# Side-chain changes at a helical site on a STAS domain-containing protein

The most distinctive residue of this site is an arginine, a positive charge set beside greasy side chains and one residue turn from a glutamate. It belongs to a STAS domain-containing protein from Nitrosomonadales, and the binder is a small helical protein of 86 residues. Every structure and every change in binding described here is computed, not measured.

Target sequence: MTQIISEGQRWQVQGDMTMPQVNKLLAQSQALPMADRLEVDLSAVSDVDTATISVLFEWLRRAQDQKCELKFIHFPKNLTSLTTLYGVLDLIPHVAA

Starting design: EEEKEEIKELFKFFIDEIADFLLQYRLEVKEYKKEGEENEEEIKEMRERVKKMAEGMVEDFEKYMKENGADDEIKEEFKELVKEVD

The two are predicted to dock like this:
């Protein structure tokens, strides 16, 4: 089941981040505050596709607007491969899994 | 039928989000480097990245839509949207 668990300045994303789940993920994230820093933990992410990249970009844009330092942690290998394929990995602040 | 319209709206949302992010990235790079002539080459590269991602999104939508009975008409509509990225 796809969901976001928020604990302080950390979100843990669980489950698939693929197209069927994106509207749910975005709606859940809109209810969560971004402070001056946020770590988005992707260790529990299962499947990804191009919709995943759009979600990452939306969260990065929101963080910039709210002056939040956002970083993705435990960036999974399947997402590293996907973002490398499209040449956007260097645009995403992350720490590898 | 209603699911097909929802899928089309989701596809357009993703294309717009990718284009908006790359446009914002281009603006930030331009501020940092203070340049004009290289701007056109970076814009072309960014458009190619957006187009490549949009083509990948068509493939991902095709996988998603197989479970929902998508047909060739909706695939052609997505390909037309990809061309509009340019």
């Amino acid at each position: 089941m796809t969901q976001i668990i928020s604990e302080g300045q950390r979100w843990q994303v669980q489950g698939d981040m693929t197209m069927p789940q994106v509207n749910k993920l975005l709606a859940q994230s809109q209810a969560l505050p971004m402070a001056d820093r946020l770590e988005v933990d992707l260790s529990a992410v299962s499947d990804v596709d191009t919709a995943t990249i759009s979600v990452l970009f939306e969260w990065l844009r929101r963080a910039q607007d709210q002056k939040c330092e956002l970083k993705f942690i435990h960036f999974p290998k399947n997402l590293t491969s996907l973002t490398t394929l499209y040449g956007v990995l260097d645009l995403i602040p992350h720490v590898a899994a | 039928e209603e699911e097909k319209e929802e899928i089309k709206e989701l596809f357009k949302f993703f294309i717009d989000e990718i284009a908006d992010f790359l446009l914002q990235y281009r603006l930030e790079v331009k501020e940092y480097k203070k340049e004009g002539e290289e701007n056109e080459e970076e814009i072309k590269e960014m458009r190619e990245r957006v187009k490549k991602m949009a083509e990948g999104m068509v493939e991902d939508f095709e996988k998603y839509m197989k479970e929902n009975g998508a047909d060739d008409e909706i695939k052609e509509e997505f390909k037309e949207l990809v061309k509009e990225v340019d």

The arginine is Arg61. Near it on the target lie Glu58, Phe57 and Leu60; further along are Ser54, Ala51 and Thr50, then Met19, Val22 and Leu26, with Tyr86 at another edge. Binder helices 1 and 2 cover this surface. Each variant below is built from the reference, the best design so far, which at first is the starting design.

## 1. F21Y + D60Y + F61L

In the reference, binder Phe21 on helix 1 packs against target Phe57, Leu60 and Leu91. On helix 2, Asp60 hydrogen-bonds to the side chain and backbone of Thr50, despite sitting near the like-charged Asp49, and Phe61 covers Met19. The variant is a far poorer predicted binder, and the reference stands. The model gives no trustworthy placement, so there are no new contacts to read. Losing the Asp60 hydrogen bonds may contribute, but the three edits cannot be separated.

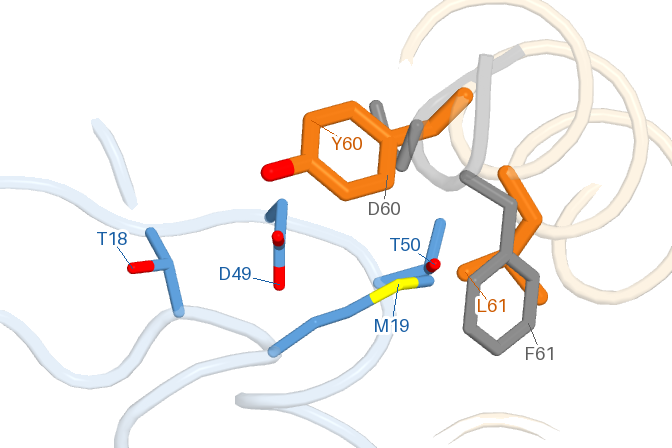
Close-up of D60Y and F61L laid onto the earlier design's pose, with target Met19, Asp49 and Thr50; old side chains are gray, new ones orange and target residues blue. Throughout, dashed lines are the polar contacts of just the one model drawn; some don't hold up in repeat predictions, and the text doesn't count them.

## 2. E17Q + D20K + M53I

Binder Glu17 forms a salt bridge with target Arg61 but sits close to Glu58, a like charge. Asp20 only grazes Arg61, and Met53 on helix 2 touches the target's Ile53 and Tyr86. Predicted binding is essentially unchanged, so the edits are not kept. Gln17 now hydrogen-bonds to Arg61 and rests on Glu58, Lys20 lies along Arg61, and the binder's Ile53 keeps only Tyr86. Relief of the repulsion at Glu58 may offset the lost salt bridge.

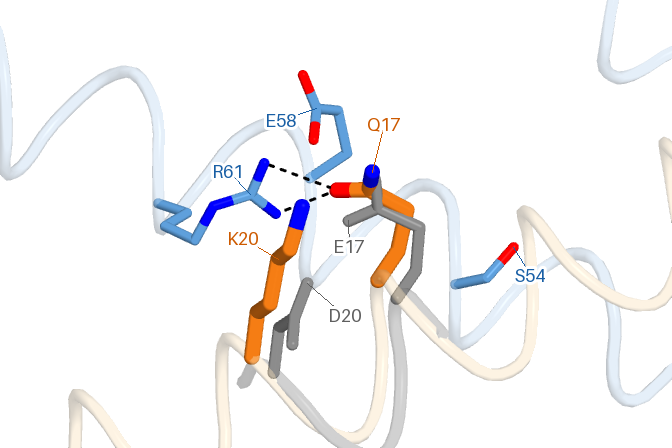
Close-up of E17Q and D20K with target Ser54, Glu58 and Arg61.

## 3. F14L + E17M + M53I

Phe14, on helix 1, packs against target Met19, Val22, Ala51 and Ser54. Glu17 and Met53 have the contacts just described. This variant scores above the reference and replaces it, carrying Leu14, Met17 and Ile53 forward. Leu14 gives up Met19 but gains a hydrogen bond from its own backbone to Ser54. Met17 reaches Leu26, Ser54 and Glu58, while Ile53 again keeps Tyr86. Removing the negative charge beside Glu58 may help, although E17Q did that without a gain, and credit is shared among the three edits.

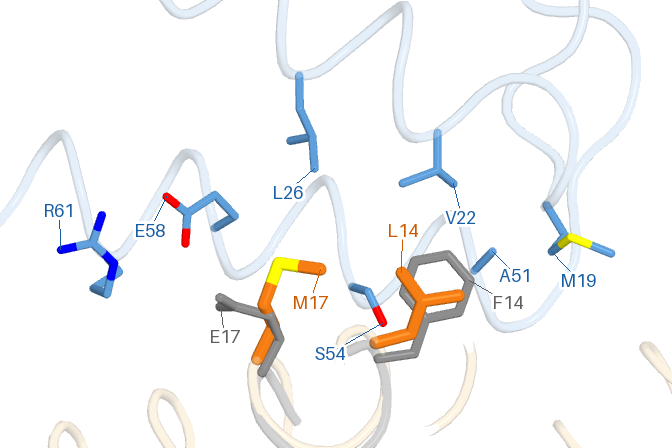
Close-up of F14L and E17M with target Val22, Leu26, Ser54, Glu58 and Arg61.

## 4. D16N + I18V

Asp16 has no steady contact with the target. Ile18, also on helix 1, packs against target Ser54 and Phe57. The variant scores level with the reference, which stays as it is. Asn16 still touches nothing steadily, and Val18 keeps both of the old contacts. Valine is only slightly smaller than isoleucine and just as apolar, which probably explains the small effect.

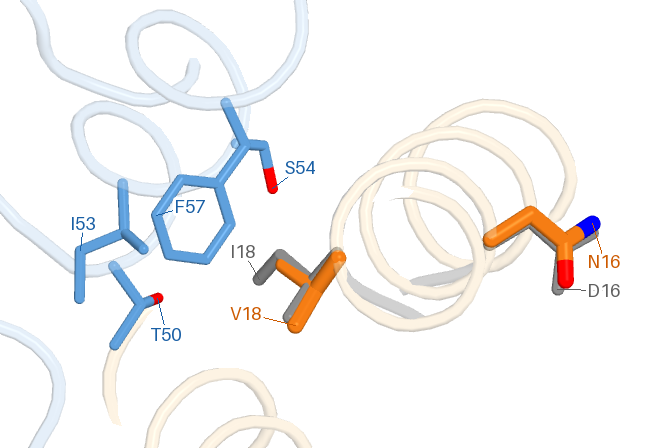
Close-up of I18V and D16N with target Thr50, Ile53, Ser54 and Phe57.

## 5. L14D + F61W

Leu14 packs against target Val22, Ala51 and Ser54, and Phe61 against Met19. With both replaced, predicted binding is weaker, and neither edit is kept. Asp14 merely brushes the surface that leucine covered, while Trp61 still sits on Met19. Elsewhere Leu22 loses Phe57, and Arg49 gains a salt bridge with target Asp90. A charged side chain is probably a poor match for the apolar surface around Val22 and Ala51, though F61W may also play a part.

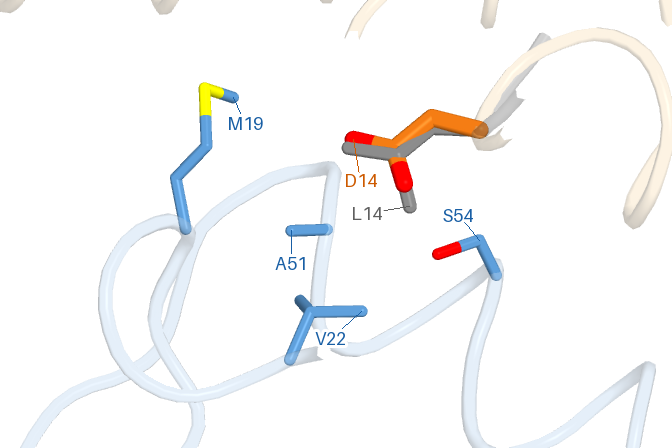
Close-up of L14D with target Met19, Val22, Ala51 and Ser54.

## 6. E28T + D60F

Glu28, on helix 1, hydrogen-bonds to target Gln64. Asp60 touches Asp49 and hydrogen-bonds to Thr50, side chain and backbone. The variant is predicted to bind far more tenuously than the reference, which is retained. Again the model offers no reliable placement. A phenylalanine side chain cannot form the hydrogen bonds that Asp60 makes, a likely cost, but E28T is not cleared.

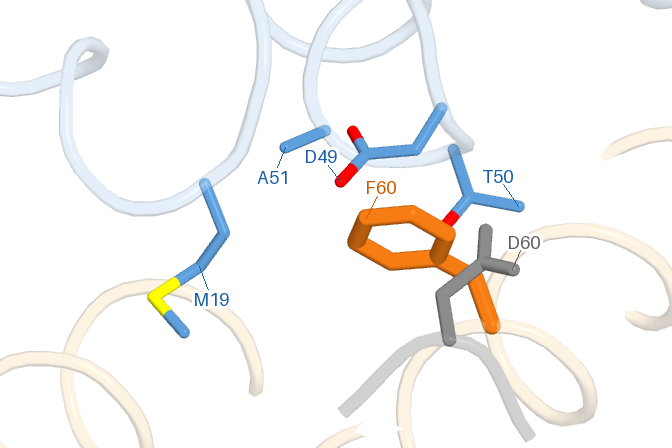
Close-up of D60F laid onto the earlier design's pose, with target Met19, Asp49, Thr50 and Ala51.

## 7. F13W + I18F + F21M

All three positions are on helix 1. Phe13 packs against target Leu26, Ile18 against Ser54 and Phe57, and Phe21 against Phe57, Leu60 and Arg61. The variant is a poorer predicted binder, and the reference remains. Trp13 spreads over Val22, Leu26, Ser54, Val55 and Glu58, but Phe18 loses steady contact and Met21 keeps only Phe57. Leu14 also lets go of Val22 and Ser54. Phenylalanine may be too bulky at position 18, though the edits are not isolated.

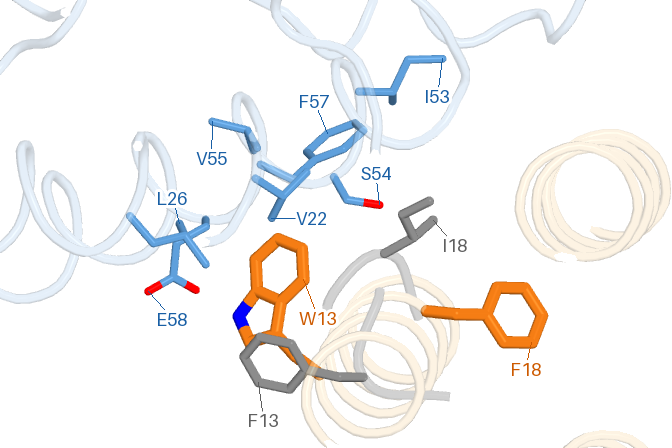
Close-up of F13W and I18F with target Leu26, Ser54, Val55, Phe57 and Glu58.

## 8. L10Y + L22I + E28S + I53G

Leu10 lightly meets target Met19 and Asn23, and Leu22 packs against Phe57. Glu28 hydrogen-bonds to Gln64, and the binder's Ile53 leans on Tyr86. The variant scores far below the reference, so nothing is carried forward. With no dependable placement, new contacts cannot be described. Glycine has no side chain to offer Tyr86 and tends to loosen helices, making I53G one plausible cause among four.

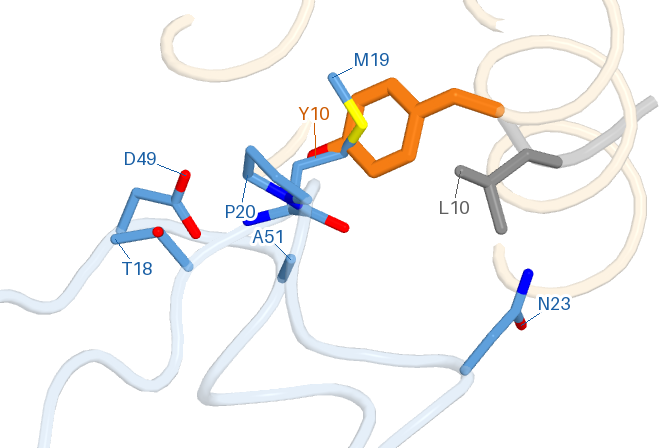
Close-up of L10Y laid onto the earlier design's pose, with target Met19, Pro20 and Asn23.

## 9. M17N + I18Y + M57N

Met17 packs against target Leu26, Ser54 and Glu58, Ile18 against Ser54 and Phe57, and Met57, on helix 2, against Thr50. Predicted binding is weaker with these edits, and they are dropped. Asn17 makes only slight contact with Arg61, and Tyr18 keeps Ser54 but not Phe57. Asn57 gains hydrogen bonds with Thr50 and Ser54, yet Leu14 loses Val22, Ala51 and its backbone hydrogen bond to Ser54. The new polar contacts probably do not repay the lost apolar packing.

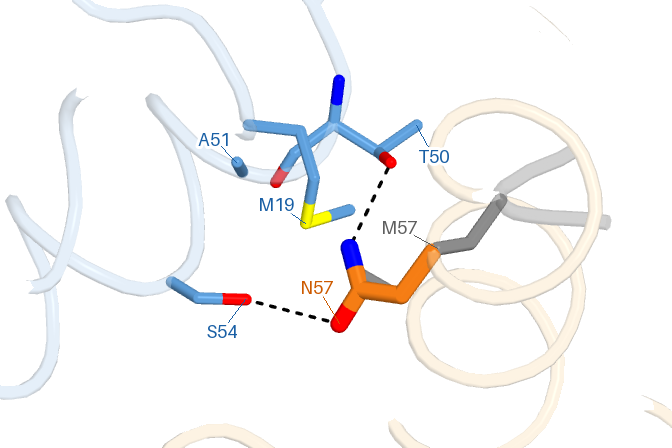
Close-up of M57N with target Met19, Thr50, Ala51 and Ser54.

## 10. F21I + M57N + Y64F

Phe21 and Met57 hold the contacts already given. Tyr64, on helix 2, packs against target Met19 and Pro20. The variant is predicted to bind more weakly than the reference, which is unchanged. Ile21 keeps Phe57 but loses Leu60 and Arg61, while Phe64 keeps both of its neighbors. Asn57 makes the same hydrogen bonds as before, and Leu14 suffers the same losses. That repeated pattern suggests asparagine at 57 disturbs the packing nearby, though F21I may also cost something.

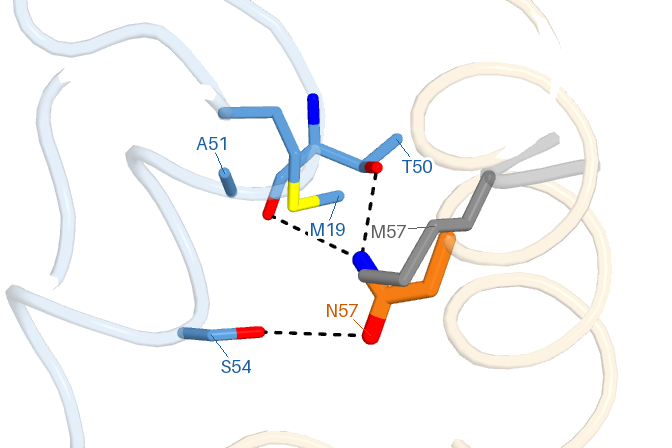
Close-up of M57N, in this second combination, with target Met19, Thr50, Ala51 and Ser54.

## 11. I15L + V82I

Ile15 on helix 1 and Val82 on helix 3 have no steady contact with the target. The variant is a better predicted binder and becomes the reference, now with Leu15 and Ile82. Neither new side chain touches the target steadily, so the contacts do not explain the gain.

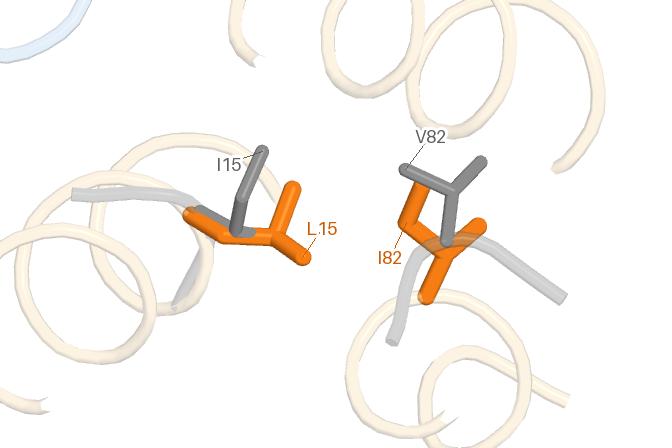
Close-up of I15L and V82I, with no target residue close enough to be drawn.

## 12. K52F + A70L

Lys52, on helix 2, hydrogen-bonds to the backbone of target Leu85 and packs against Tyr86. Ala70 sits in a loop without steady contact. The variant is predicted to bind more tightly, and both edits are kept. Phe52 gives up the hydrogen bond but stays on Tyr86; Leu70 still touches nothing. An aromatic ring is a natural partner for tyrosine, which may favor Phe52, though A70L could share the credit.

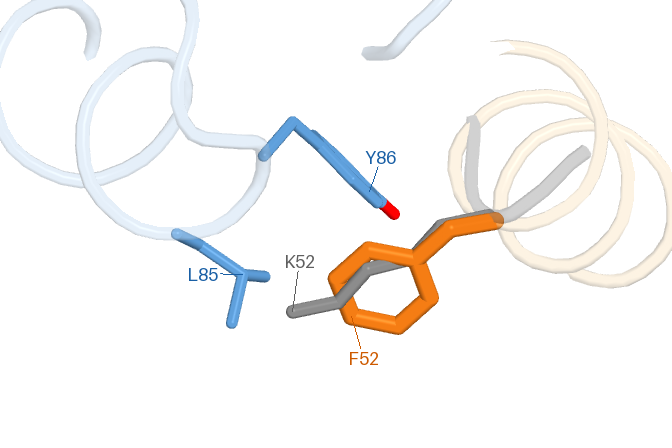
Close-up of K52F with target Leu85 and Tyr86.

## 13. Q24D + K34G + M57L + L81M

Gln24 just reaches target Arg61 and Gln64, and Met57 packs against Thr50. Lys34, in a loop, and Leu81, on helix 3, make no steady contact. Predicted binding is stronger, and all four edits join the reference. Leu57 covers Ala51 as well as Thr50, and Asp60 gains a hydrogen bond to the backbone of Ala51. Asp24, Gly34 and Met81 have no steady contact. Apolar leucine seems to suit Ala51, but the gain belongs to the group.

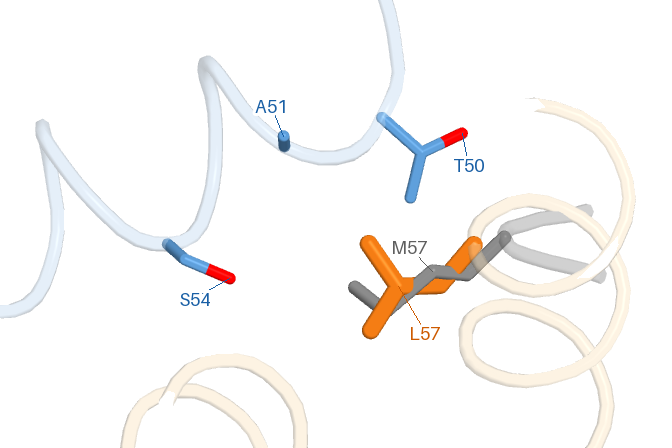
Close-up of M57L with target Thr50, Ala51 and Ser54.

## 14. I18H + F61I

Ile18 packs against target Ser54 and Phe57, and Phe61 against Met19. The variant is a much poorer predicted binder, and the reference holds. His18 nevertheless touches the target's Ile53, Ser54 and Phe57 and hydrogen-bonds to Ser54, while Ile61 stays on Met19. Leu14 loses its backbone hydrogen bond to Ser54, and Leu57 loses Ala51. Polar histidine may pay a price beside Phe57, but the contacts do not account for so large a drop.

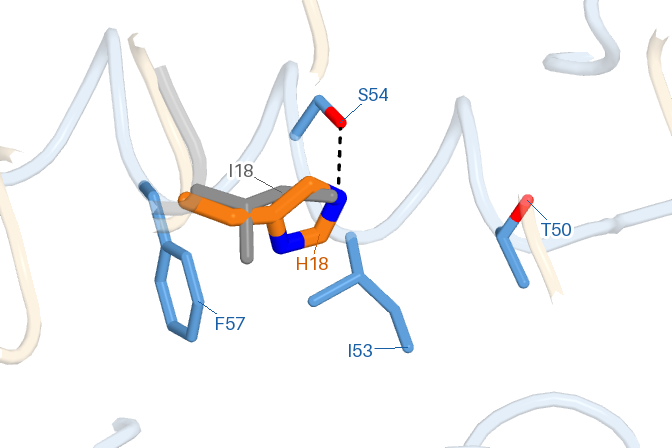
Close-up of I18H with target Thr50, Ile53, Ser54 and Phe57.

## 15. M17Q + R26A + D86N

Met17 packs against target Leu26, Ser54 and Glu58, and Arg26, on helix 1, against Leu91. Asp86, near the chain's end, has no steady contact. This variant scores above the reference, which now takes on Gln17, Ala26 and Asn86. Gln17 leaves Leu26 but keeps Ser54 and Glu58 and hydrogen-bonds to Arg61. Ala26 and Asn86 touch nothing steadily. A neutral, polar side chain plausibly suits a place between opposite charges, though the edits came together.

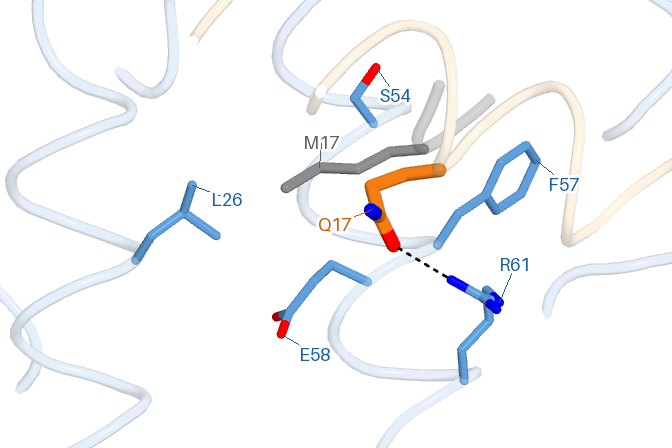
Close-up of M17Q with target Leu26, Ser54, Glu58 and Arg61.

## 16. Q17R + D60Y

Gln17 has the contacts just described. Asp60 touches target Met19, Asp49 and Thr50 and hydrogen-bonds to the backbones of Thr50 and Ala51. The variant is predicted to bind more weakly, and neither edit is retained. Arg17 forms a salt bridge with Glu58 but faces the like charge of Arg61. Tyr60 keeps Asp49 and Thr50 without the hydrogen bonds, whose loss may matter; Q17R could be equally responsible.

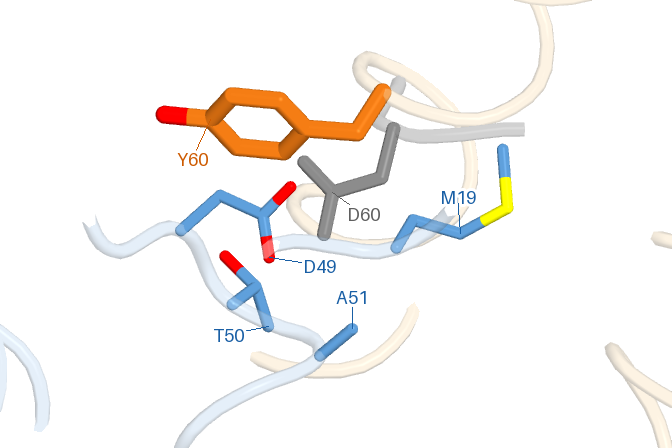
Close-up of D60Y with target Met19, Asp49, Thr50 and Ala51.

## 17. L10M + F61L

Leu10 packs against target Asn23, and Phe61 against Met19. The variant scores below the reference, which is kept. Met10 touches both Met19 and Asn23, and Leu61 remains on Met19. Asp60, however, loses its hydrogen bond to the Ala51 backbone, gaining one to the Thr50 side chain. Leucine is smaller than phenylalanine and may cover Met19 less well, but L10M is not excluded.

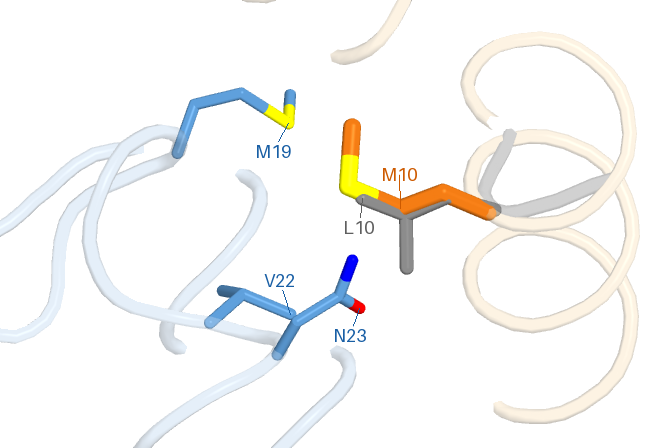
Close-up of L10M with target Met19, Val22 and Asn23.

## 18. I7F + Q17M + E62K

Gln17 packs against target Ser54 and Glu58 and hydrogen-bonds to Arg61. Ile7 on helix 1 and Glu62 on helix 2 have no steady contact. Predicted binding is weaker, and the reference is unchanged. Met17 regains Leu26 but cannot hydrogen-bond to Arg61 through its side chain as glutamine does, a likely loss. Phe7 and Lys62 still make no steady contact, though their influence cannot be ruled out.

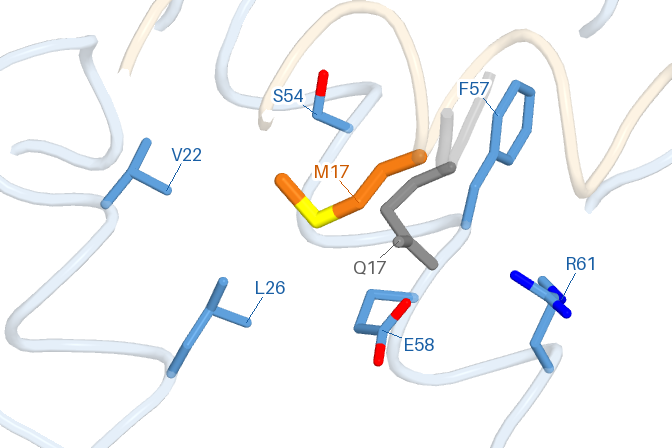
Close-up of Q17M with target Leu26, Ser54, Glu58 and Arg61.

## The best design

The overall best is the variant with M17Q + R26A + D86N, built on the earlier gains. It is a far better predicted binder than the starting design, with a confidently modelled interface.

Final design: EEEKEEIKELFKFLLDQIADFLLDYALEVKEYKGEGEENEEEIKEMRERVKFIAEGLVEDFEKYMKENGLDDEIKEEFKEMIKEVN

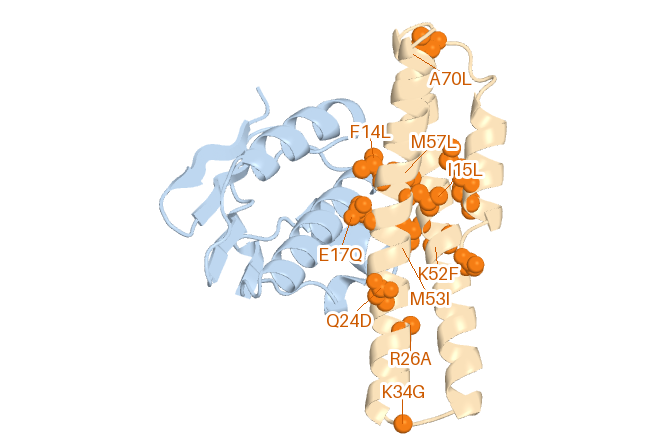
The whole final complex, with the target pale blue, the binder pale orange and the side chains that differ from the start shown as orange spheres.

## What this target wants from a binder

The predictions favor two helices that lay apolar side chains over the target's greasy surface and place a few polar groups precisely. On helix 1, Leu14 suits Val22 and Ser54, and the one charged replacement fared worse. Position 18 favors a branched, apolar side chain: valine matched isoleucine, while variants with phenylalanine, tyrosine or histidine all lost. Phe21 should probably stay, since every variant replacing it did worse, always alongside other edits.

Position 17 lies between Glu58 and Arg61. Neutral glutamine looks best there; methionine served for a time, and the variants with asparagine or arginine fell behind. On helix 2, the favored choices are Phe52 and Ile53 against Tyr86, Leu57 against Thr50 and Ala51, and Phe61 over Met19. Asp60 is worth keeping for its hydrogen bonds, despite nearby Asp49: each variant with tyrosine or phenylalanine there lost ground.

What to avoid is charge on the apolar surface, bulk at position 18 and asparagine at 57. Most of these lessons rest on combined edits, so they are leanings rather than rules. Positions that never touch the target can matter too, as I15L + V82I shows, for reasons the contacts do not reveal.